# Designing an antibody against an Anoxynatronum SH3 domain protein

The target was a variant SH3 domain-containing protein from Anoxynatronum, or possibly one domain of it. The site lay mostly on loops and strands, and combined tryptophans and a tyrosine with several acidic side chains.

Target sequence: MKYQVIRRHEPDTDNPIRLIKGELVIPGEEATYWKNWTHCTTPGGEKAGWVPAQILKETARGTVVAEDYDAIELTVEAGQILELLKVLNEWGWCRTSEGVDGWVPMENLAPAEA

Starting antibody Fv: VH: EVKLLESGPGLVQPSQTLSLTCTVSGFLPRFTLVSWVRQPPGKGLEWIAAIAMEGTEYYNSALKSRLSINRDTSKSQVFLKMNSLQTEDTAIYFCTRIDKMGSRTYWGPGTMVTVSS VL: DIQMTQSPPSLSASLGDKVTITCQASQDISSLLAWYQQKPGKAPRQLIRYASTLQLGTPSRFSGSGSGRDFSFSISNVASEDIASYYCLQYLKGSTFGAGTKLEIK

Predicted starting complex, target first:
Amino acid sequence: MKYQVIRRHEPDTDNPIRLIKGELVIPGEEATYWKNWTHCTTPGGEKAGWVPAQILKETARGTVVAEDYDAIELTVEAGQILELLKVLNEWGWCRTSEGVDGWVPMENLAPAEA
Amino acid sequence: EVKLLESGPGLVQPSQTLSLTCTVSGFLPRFTLVSWVRQPPGKGLEWIAAIAMEGTEYYNSALKSRLSINRDTSKSQVFLKMNSLQTEDTAIYFCTRIDKMGSRTYWGPGTMVTVSS
Amino acid sequence: DIQMTQSPPSLSASLGDKVTITCQASQDISSLLAWYQQKPGKAPRQLIRYASTLQLGTPSRFSGSGSGRDFSFSISNVASEDIASYYCLQYLKGSTFGAGTKLEIK
Repeated sequence: MKYQVIRRHEPDTDNPIRLIKGELVIPGEEATYWKNWTHCTTPGGEKAGWVPAQILKETARGTVVAEDYDAIELTVEAGQILELLKVLNEWGWCRTSEGVDGWVPMENLAPAEA
Repeated sequence: EVKLLESGPGLVQPSQTLSLTCTVSGFLPRFTLVSWVRQPPGKGLEWIAAIAMEGTEYYNSALKSRLSINRDTSKSQVFLKMNSLQTEDTAIYFCTRIDKMGSRTYWGPGTMVTVSS
Repeated sequence: DIQMTQSPPSLSASLGDKVTITCQASQDISSLLAWYQQKPGKAPRQLIRYASTLQLGTPSRFSGSGSGRDFSFSISNVASEDIASYYCLQYLKGSTFGAGTKLEIK
């Protein structure tokens, strides 16, 4: 579904976490300020970042991500048209007309007119 | 560029109510947390209260009965009220903005509040 | 509320020294701890988030470690611009600063 950017968004994360479905993580406790987000590390410590709590799954091996997750965000300008692919925790996973994917806050978006 | 600026009364008398305003340049995203932190002269930092832009309020439990925090997102402003002031409330009051689960933080220069007869 | 016990209250160091500051939480805070620097007359500046992750622009001579209840912050190769007070902040349940550590250069 097509959305229009109503306010510029620029990433402020310099090293987005990227995880593959089934990858083991060590989740932290839920924090007061950021509900539905869990800060995770990988067992070797090489990756760390905030992960939507909804995609974490308990298994016999420990906690895994239930789907691929990339924390990358888009830089987008007001007026730009994006395809909204999914929504999680008020962030939209979007695709640009050039085929680049990434997160944009839903508050920076409005449905495009038909 | 994000900038924060505190404004307040400077000098107030005991038992009065403190009203502080934090003006934040630009847009306040919903994931943004704006907090008030105070520092009595020569002493350490004390977190007081915070508000998330979706409206959830957080208070230091020791001060909660005297505090109220509000926001006006259309003006990019956050307000703190503190009732029943005492001389121990004399401090520099800072507002601070925390984006994206702590990935970036921004601080105002602070405003001095003196509570004196 | 969660209390943070920070020590020492003050340190005196020579240029080039390594110094270490500790914070202990009254309960498990996982790794939800930040370290702040405040130079005289200035607003605080966050140096470290999530116990050990450097904020953008924090020199690599600063480091943090720990999880649970016990946390350390270190400055290697202390320089004159490191004269400041340093504070830990827990942010798991509300927020609580430690009492601070004043660093002076001999």

Numbering runs sequentially along each chain, without an antibody numbering scheme. All structures and outcomes here were computed, and none was tested experimentally.

In the starting model, heavy-chain Met101 lay against target Trp34, Trp37 and Trp50, while heavy-chain Arg30 formed a salt bridge with target Glu90. Both antibody chains met target Thr32 and Tyr33. Each mutant was made from the best design so far, the parent sequence, and its substitutions were kept only if predicted binding improved.

## Mutant 1

The predicted affinity conferred by heavy-chain Leu33Met/Arg104Asn with light-chain Lys93Leu trailed that of the parent sequence. Leu33 had rested on target Tyr33 and Arg104 on target Asp12, while Lys93 grazed target Thr32. Removing positive charges near an acidic surface may have hurt, but the mutant could not be placed reliably, so its contacts were unknown.

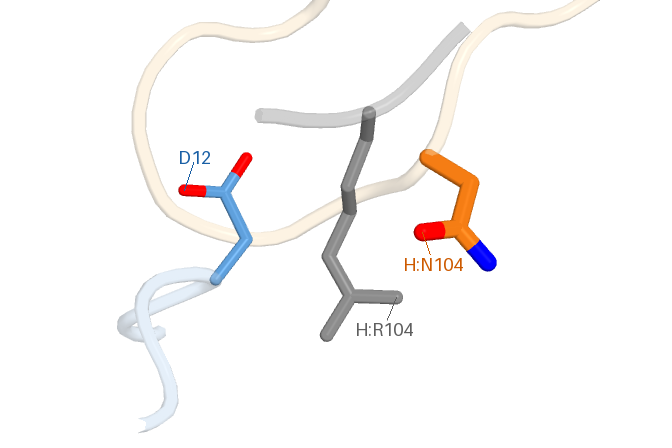
Heavy-chain Arg104Asn overlaid on the parent pose near target Asp12, with the old side chain gray, the new one orange and the target blue. These views use one predicted model apiece and draw its polar contacts as dashes; a bond that most other predictions lack is treated as absent in the text.

## Mutant 2

When heavy-chain Phe31Gln/Leu33Trp and light-chain Tyr50Asp were introduced, predicted binding was greatly weakened. Phe31 had contacted target Glu90 and Trp91, Leu33 target Tyr33, and Tyr50 target His39. No dependable pose emerged to distinguish lost aromatic packing from crowding by the new tryptophan.

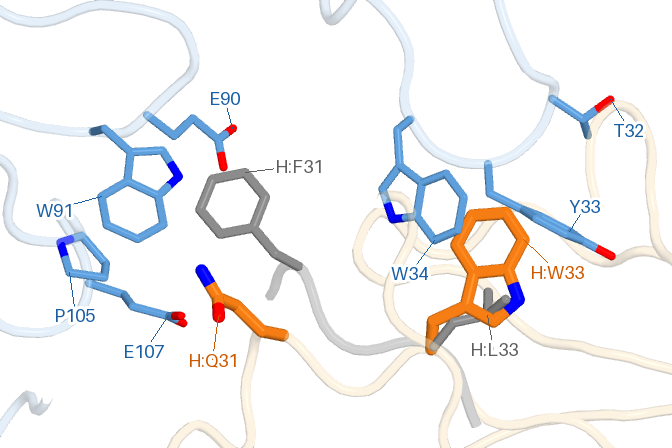
Heavy-chain Phe31Gln/Leu33Trp overlaid on the parent pose near target Tyr33, Trp34, Glu90 and Trp91.

## Mutant 3

The binding prediction for heavy-chain Leu33Pro with light-chain Gly94Asn was a loss. Leu33 had packed against target Tyr33, and the Gly94 backbone had hydrogen-bonded to target Thr32 and Tyr33. Both substitutions restricted backbone freedom and might have disturbed this fit, though the new arrangement was uncertain.

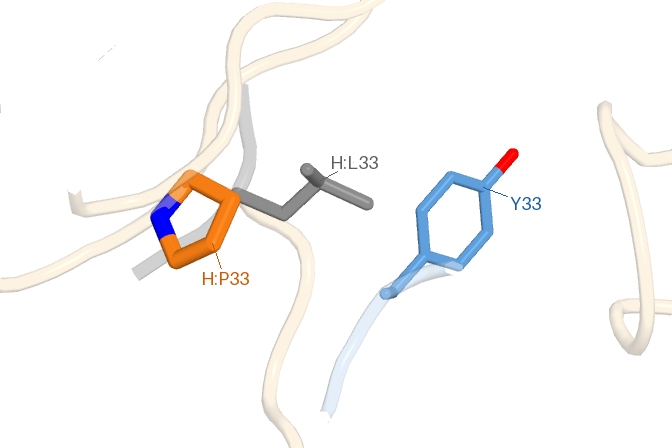
Heavy-chain Leu33Pro overlaid on the parent pose beside target Tyr33.

## Mutant 4

Heavy-chain Arg104Pro with light-chain Tyr50Glu was expected to weaken the complex. The pair removed an arginine beside target Asp12 and replaced the ring against target His39 with a carboxylate. Poorer charge complementarity was plausible, but there was no reliable pose to confirm it.

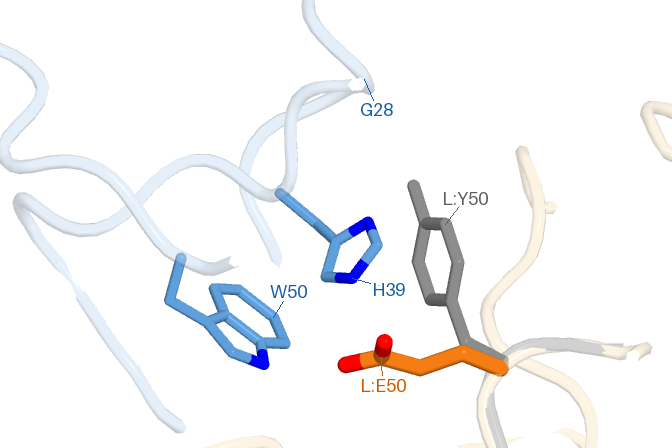
Light-chain Tyr50Glu overlaid on the parent pose near target Gly28, His39 and Trp50.

## Mutant 5

In models of the complex, the heavy-chain Met101Val/Gly102Ile mutant bound far less favorably than the parent sequence. Met101 had reached target Trp34, Trp37 and Trp50, with Gly102 just brushing Trp34. The new contacts were unresolved, but valine may have been too short and isoleucine too bulky for this part of CDR-H3.

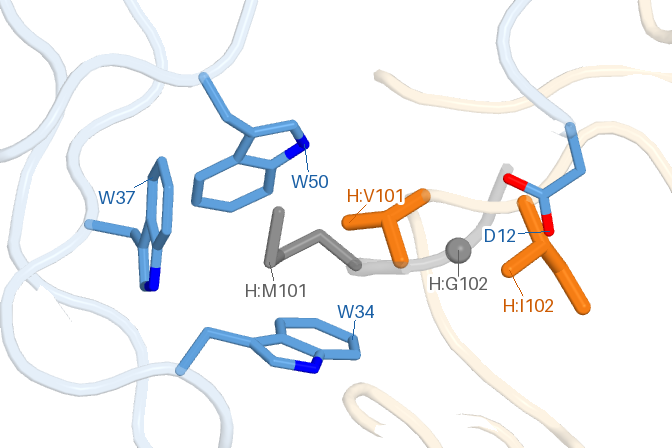
Heavy-chain Met101Val/Gly102Ile overlaid on the parent pose near target Trp34, Trp37 and Trp50.

## Mutant 6

Versus the parent sequence, heavy-chain Arg30Lys/Ser103Ile was predicted to bind worse. Arg30 had paired with target Glu90 and made a backbone hydrogen bond to target Glu107, whereas Ser103 scarcely reached target Asp12. Lysine kept the charge but perhaps not the geometry of arginine. With no trustworthy pose, either substitution could have been responsible.

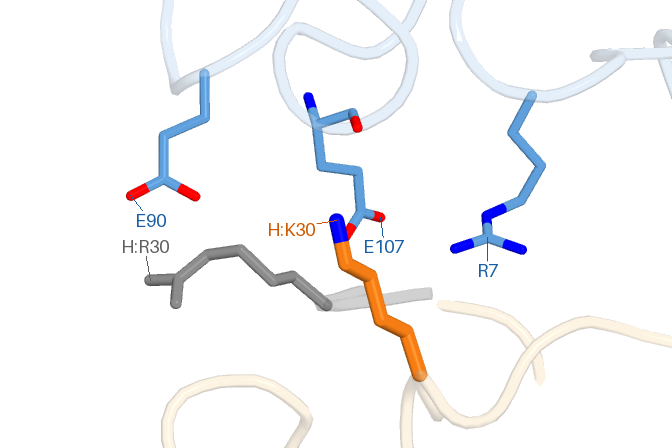
Heavy-chain Arg30Lys overlaid on the parent pose near target Arg7, Glu90 and Glu107.

## Mutant 7

The predicted affinity conferred by heavy-chain Pro29Gly/Lys100Phe/Met101Lys exceeded that of the parent sequence, and all three were carried forward. Where Lys100 had lain against target Asp12, Phe100 packed among target Trp34, Trp37 and Trp91. Lys101 retained methionine's contacts with target Trp37 and Trp50, and position 29 still only grazed target Glu107.

Target Trp34 also gained packing from heavy-chain Leu33 and a hydrogen bond from the heavy-chain Phe31 backbone, but lost light-chain Tyr91. The backbones of light-chain Gly94 and Ser95 released target Tyr33. Seating a hydrophobic ring among tryptophans was the likeliest benefit, although no mutant isolated it.

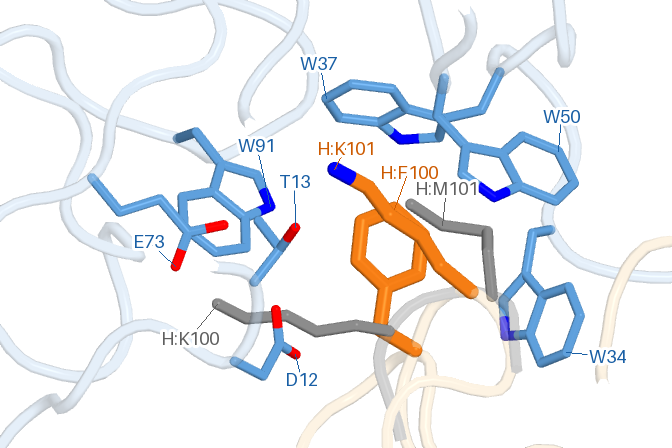
Heavy-chain Lys100Phe/Met101Lys with target Asp12, Trp34, Trp37, Trp50 and Trp91.

## Mutant 8

When heavy-chain Asp99Ser/Phe100Tyr was introduced, predicted binding fell sharply. Asp99 had only skimmed target Trp34, while Phe100 occupied the tryptophan cluster. A buried hydroxyl could have been costly, or Asp99 might have supported the loop; the modelled complex was too uncertain to tell.

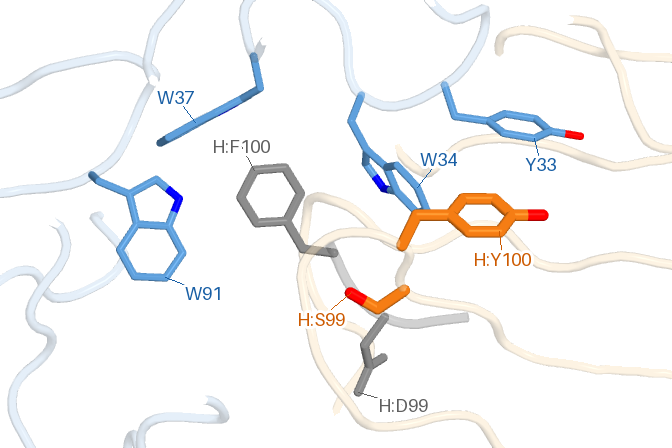
Heavy-chain Asp99Ser/Phe100Tyr overlaid on the parent pose near target Trp34, Trp37 and Trp91.

## Mutant 9

The binding prediction for heavy-chain Gly29Asp/Ile98Glu was a large loss. Gly29 had sat near target Glu107, and Ile98 against target Trp34. No convincing pose was found, but one new carboxylate risked repulsion and the other replaced a hydrophobic contact.

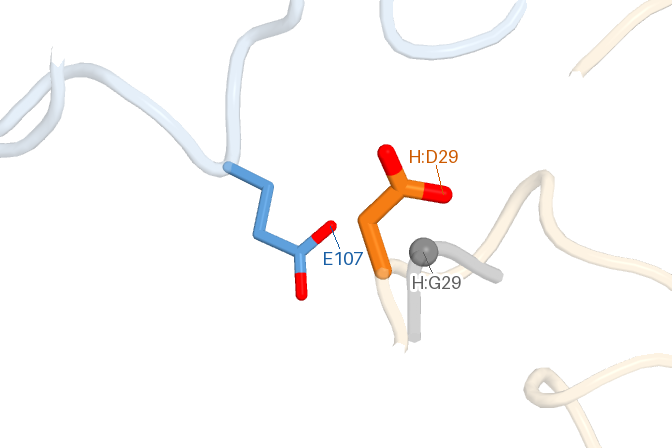
Heavy-chain Gly29Asp with target Glu107.

## Mutant 10

Heavy-chain Leu33Phe/Gly102Val was expected to weaken the complex considerably. Phe33 kept leucine's contact with target Tyr33 but lost target Trp34. Val102 and light-chain Tyr91 now pressed against that tryptophan, and its hydrogen bond with the heavy-chain Phe31 backbone disappeared. The extra bulk apparently disturbed a close fit.

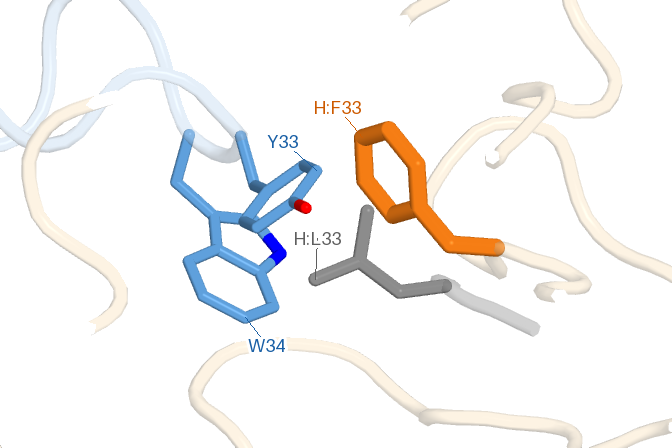
Heavy-chain Leu33Phe with target Tyr33 and Trp34.

## Mutant 11

In the modelled complex, heavy-chain Gly29Glu/Tyr58Arg with light-chain Ser95Arg bound far less favorably than the parent sequence, and the antibody shifted. Glu29 formed a salt bridge with target Arg7 but approached the like charge of target Glu107. Arg58 still engaged target Thr32 and Tyr33, whereas Arg95 lost serine's hydrogen bond to Tyr33.

Heavy-chain Phe27 also left target Glu107, and the heavy-chain Phe31 backbone released target Trp34. A new salt bridge from heavy-chain Lys101 to target Asp12 evidently did not compensate.

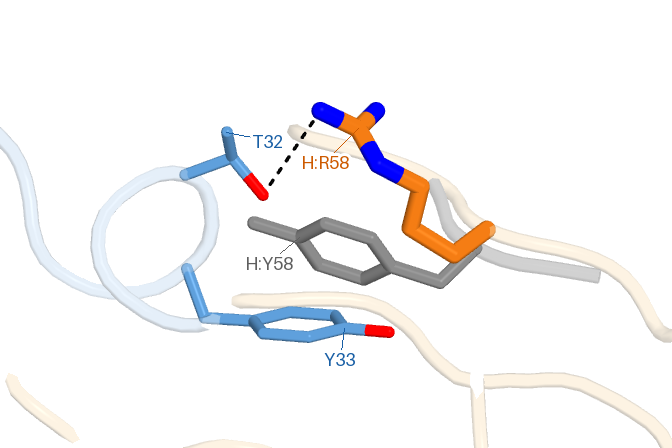
Heavy-chain Tyr58Arg with target Thr32 and Tyr33, the parent antibody overlaid on the new pose.

## Mutant 12

Versus the parent sequence, heavy-chain Phe31Met/Phe100Met/Ser103Lys was predicted to bind worse. Met31 lost the backbone hydrogen bond to target Trp34, and Met100 reached target Trp34 and Trp37 but not Trp91. Lys103 touched target Asp12 without serine's hydrogen bond. Added light-chain contacts with target Thr32 and Tyr33 seemingly could not offset the thinner packing on the tryptophans.

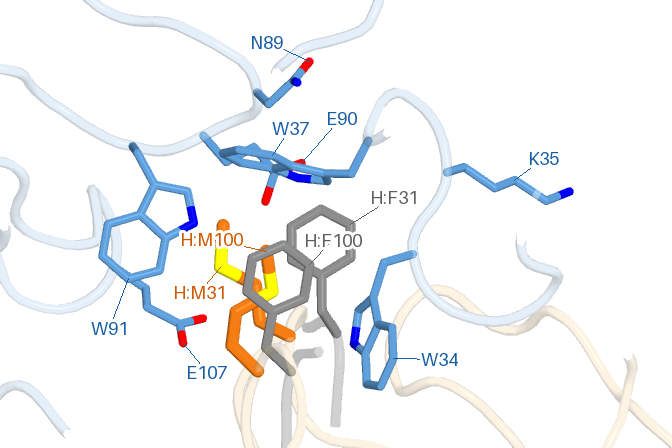
Heavy-chain Phe31Met/Phe100Met with target Trp34, Trp37, Asn89 and Trp91.

## Mutant 13

The predicted affinity conferred by heavy-chain Lys101Asp with light-chain Ser30Gln/Tyr91Asp fell far below that of the parent sequence. Asp101 kept target Trp50 but lost Trp37, Asp91 only grazed target Tyr33 where tyrosine had packed, and Gln30 settled against target Gly28. Heavy-chain Phe31 and Ile98 also lost their hold on target Trp34. Short carboxylates were probably poor partners for these aromatic faces.

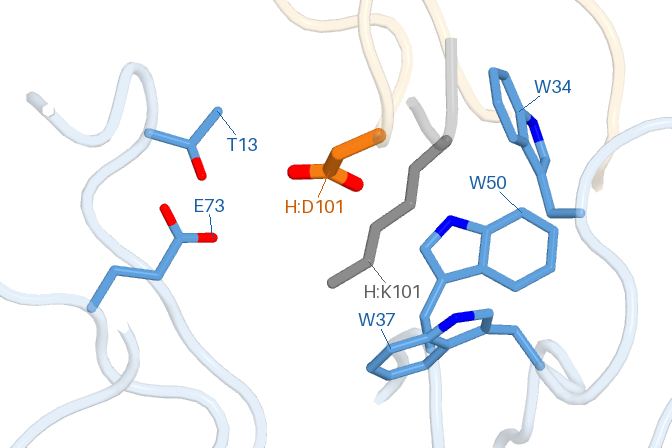
Heavy-chain Lys101Asp with target Trp34, Trp37, Trp50 and Glu73.

## Mutant 14

When heavy-chain Arg30Glu/Tyr58Gln was introduced, predicted binding was much weakened. The first substitution reversed the charge facing target Glu90, and the second removed the ring against target Thr32 and Tyr33. Repulsion and lost packing were both reasonable suspects, although the mutant had no well-defined pose.

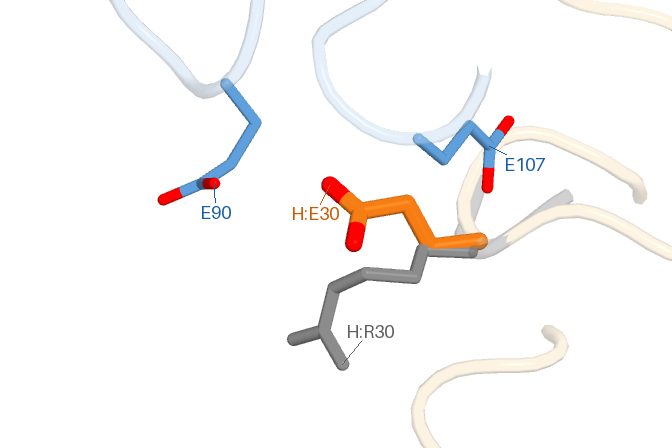
Heavy-chain Arg30Glu with target Glu90 and Glu107.

## Mutant 15

The binding prediction for heavy-chain Phe31Lys with light-chain Ser30Asp was essentially no change, so the parent sequence stayed. Lys31 preserved the backbone hydrogen bond to target Trp34, which required no ring. Asp30 packed against target Gly28 and Glu29, which serine had only brushed, and hydrogen-bonded to the Glu29 backbone. Both substitutions may have been neutral, or their effects may have cancelled.

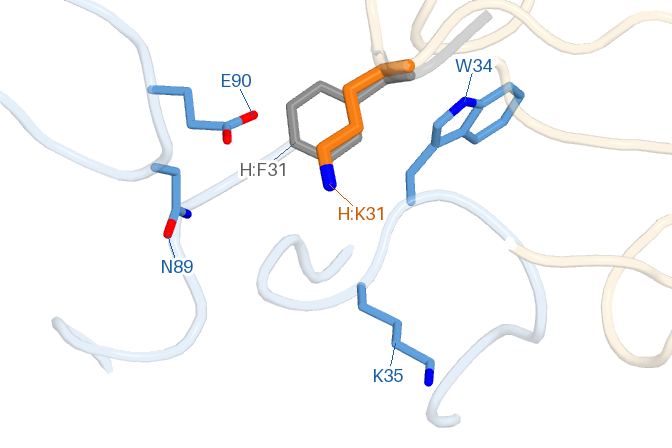
Heavy-chain Phe31Lys with target Trp34, Lys35, Asn89 and Glu90.

## Mutant 16

Light-chain Gly94Leu/Ser95Asp was expected to strengthen the complex, and this mutant became the parent sequence. Asp95 kept serine's hydrogen bond to target Tyr33 and added packing and a backbone hydrogen bond there. Leu94, like glycine, hardly touched the target.

Elsewhere, light-chain Arg49 gained a salt bridge with target Asp14, light-chain Leu32 traded target Ala31 for His39, heavy-chain Phe31 regained target Glu90, and heavy-chain Ser103 left target Asp12. The fuller engagement of Tyr33 probably helped, though Leu94 could have contributed by shaping the loop.

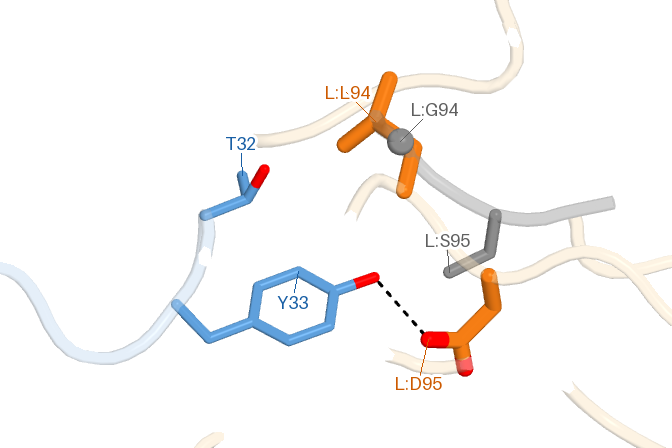
Light-chain Gly94Leu/Ser95Asp with target Thr32 and Tyr33.

## Mutant 17

In the modelled complex, heavy-chain Tyr58Glu with light-chain Ser31Ala bound far less favorably than the parent sequence. Glu58 still lay against target Thr32 and Tyr33, while Ala31 lost a marginal contact with target His39. However, light-chain Leu92 lost its packing on target Ala31 and its backbone pairing with target Thr32, and heavy-chain Ile98 left target Trp34. A carboxylate may have supported this target loop less well than the broad tyrosine ring.

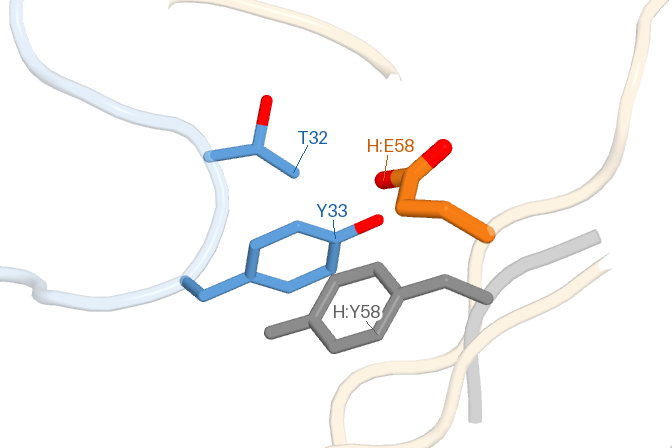
Heavy-chain Tyr58Glu with target Thr32 and Tyr33.

## Mutant 18

Versus the parent sequence, heavy-chain Glu54Arg/Asp99Glu was predicted to bind better, and both substitutions were kept. Glu54 had made no persistent target contact, whereas Arg54 formed a salt bridge with target Glu90, joining heavy-chain Arg30. Glu99, like aspartate, only skimmed target Trp34. The charge reversal offered the clearer explanation, but it was not tested alone.

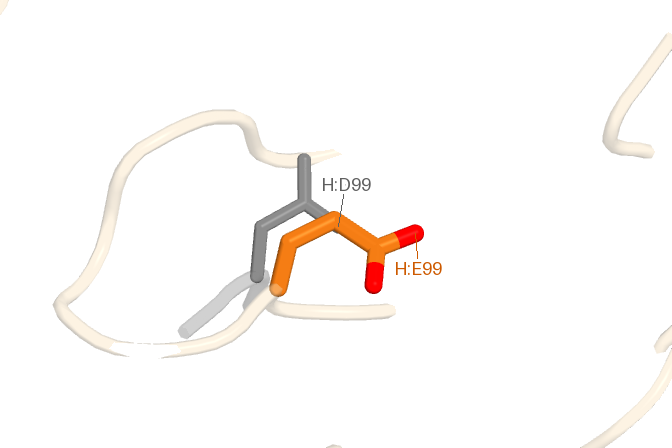
Heavy-chain Asp99Glu, with no target residue close enough to be drawn.

## The resulting design and what the target favored

Mutant 18 was the best design overall, with a confidently modelled interface and far better predicted binding than the start. It carried heavy-chain Pro29Gly/Glu54Arg/Asp99Glu/Lys100Phe/Met101Lys and light-chain Gly94Leu/Ser95Asp.

Final sequence: VH: EVKLLESGPGLVQPSQTLSLTCTVSGFLGRFTLVSWVRQPPGKGLEWIAAIAMRGTEYYNSALKSRLSINRDTSKSQVFLKMNSLQTEDTAIYFCTRIEFKGSRTYWGPGTMVTVSS VL: DIQMTQSPPSLSASLGDKVTITCQASQDISSLLAWYQQKPGKAPRQLIRYASTLQLGTPSRFSGSGSGRDFSFSISNVASEDIASYYCLQYLKLDTFGAGTKLEIK

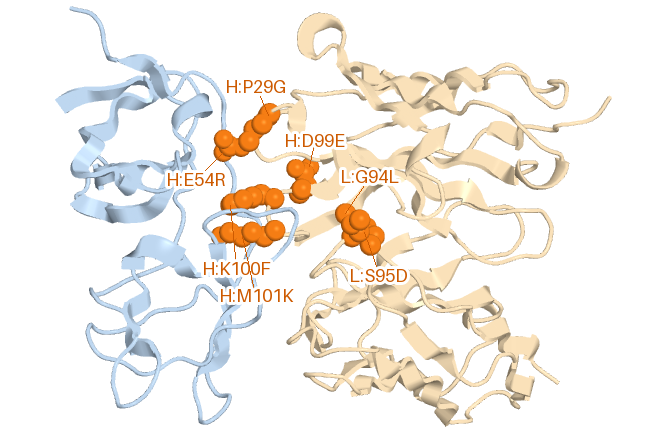
The whole final complex, with the target pale blue, the antibody pale orange and side chains that differ from the start as orange spheres.

Because substitutions always came in groups, preferences at single positions remained inferences. Over target Trp34, Trp37, Trp50 and Trp91, the predictions favored close nonpolar packing from the heavy chain: phenylalanine at 100, a long side chain such as lysine at 101, and aliphatic Leu33 and Ile98. Facing target Glu90, they favored arginines at heavy-chain 30 and 54. Around target Thr32 and Tyr33, they favored the ring of heavy-chain Tyr58, the backbone pairing of light-chain Leu92 and a small hydrogen-bonding residue such as aspartate at light-chain 95.

The predictions went against mutants with added bulk at heavy-chain 33 or 102, tyrosine or methionine in place of heavy-chain Phe100, or acids at heavy-chain 29, 30, 58, 98 or 101 and light-chain 50 or 91. Acidic as the site was, they did not reward positive charge everywhere, and they favored designs in which new polar contacts left the packing on the tryptophans intact.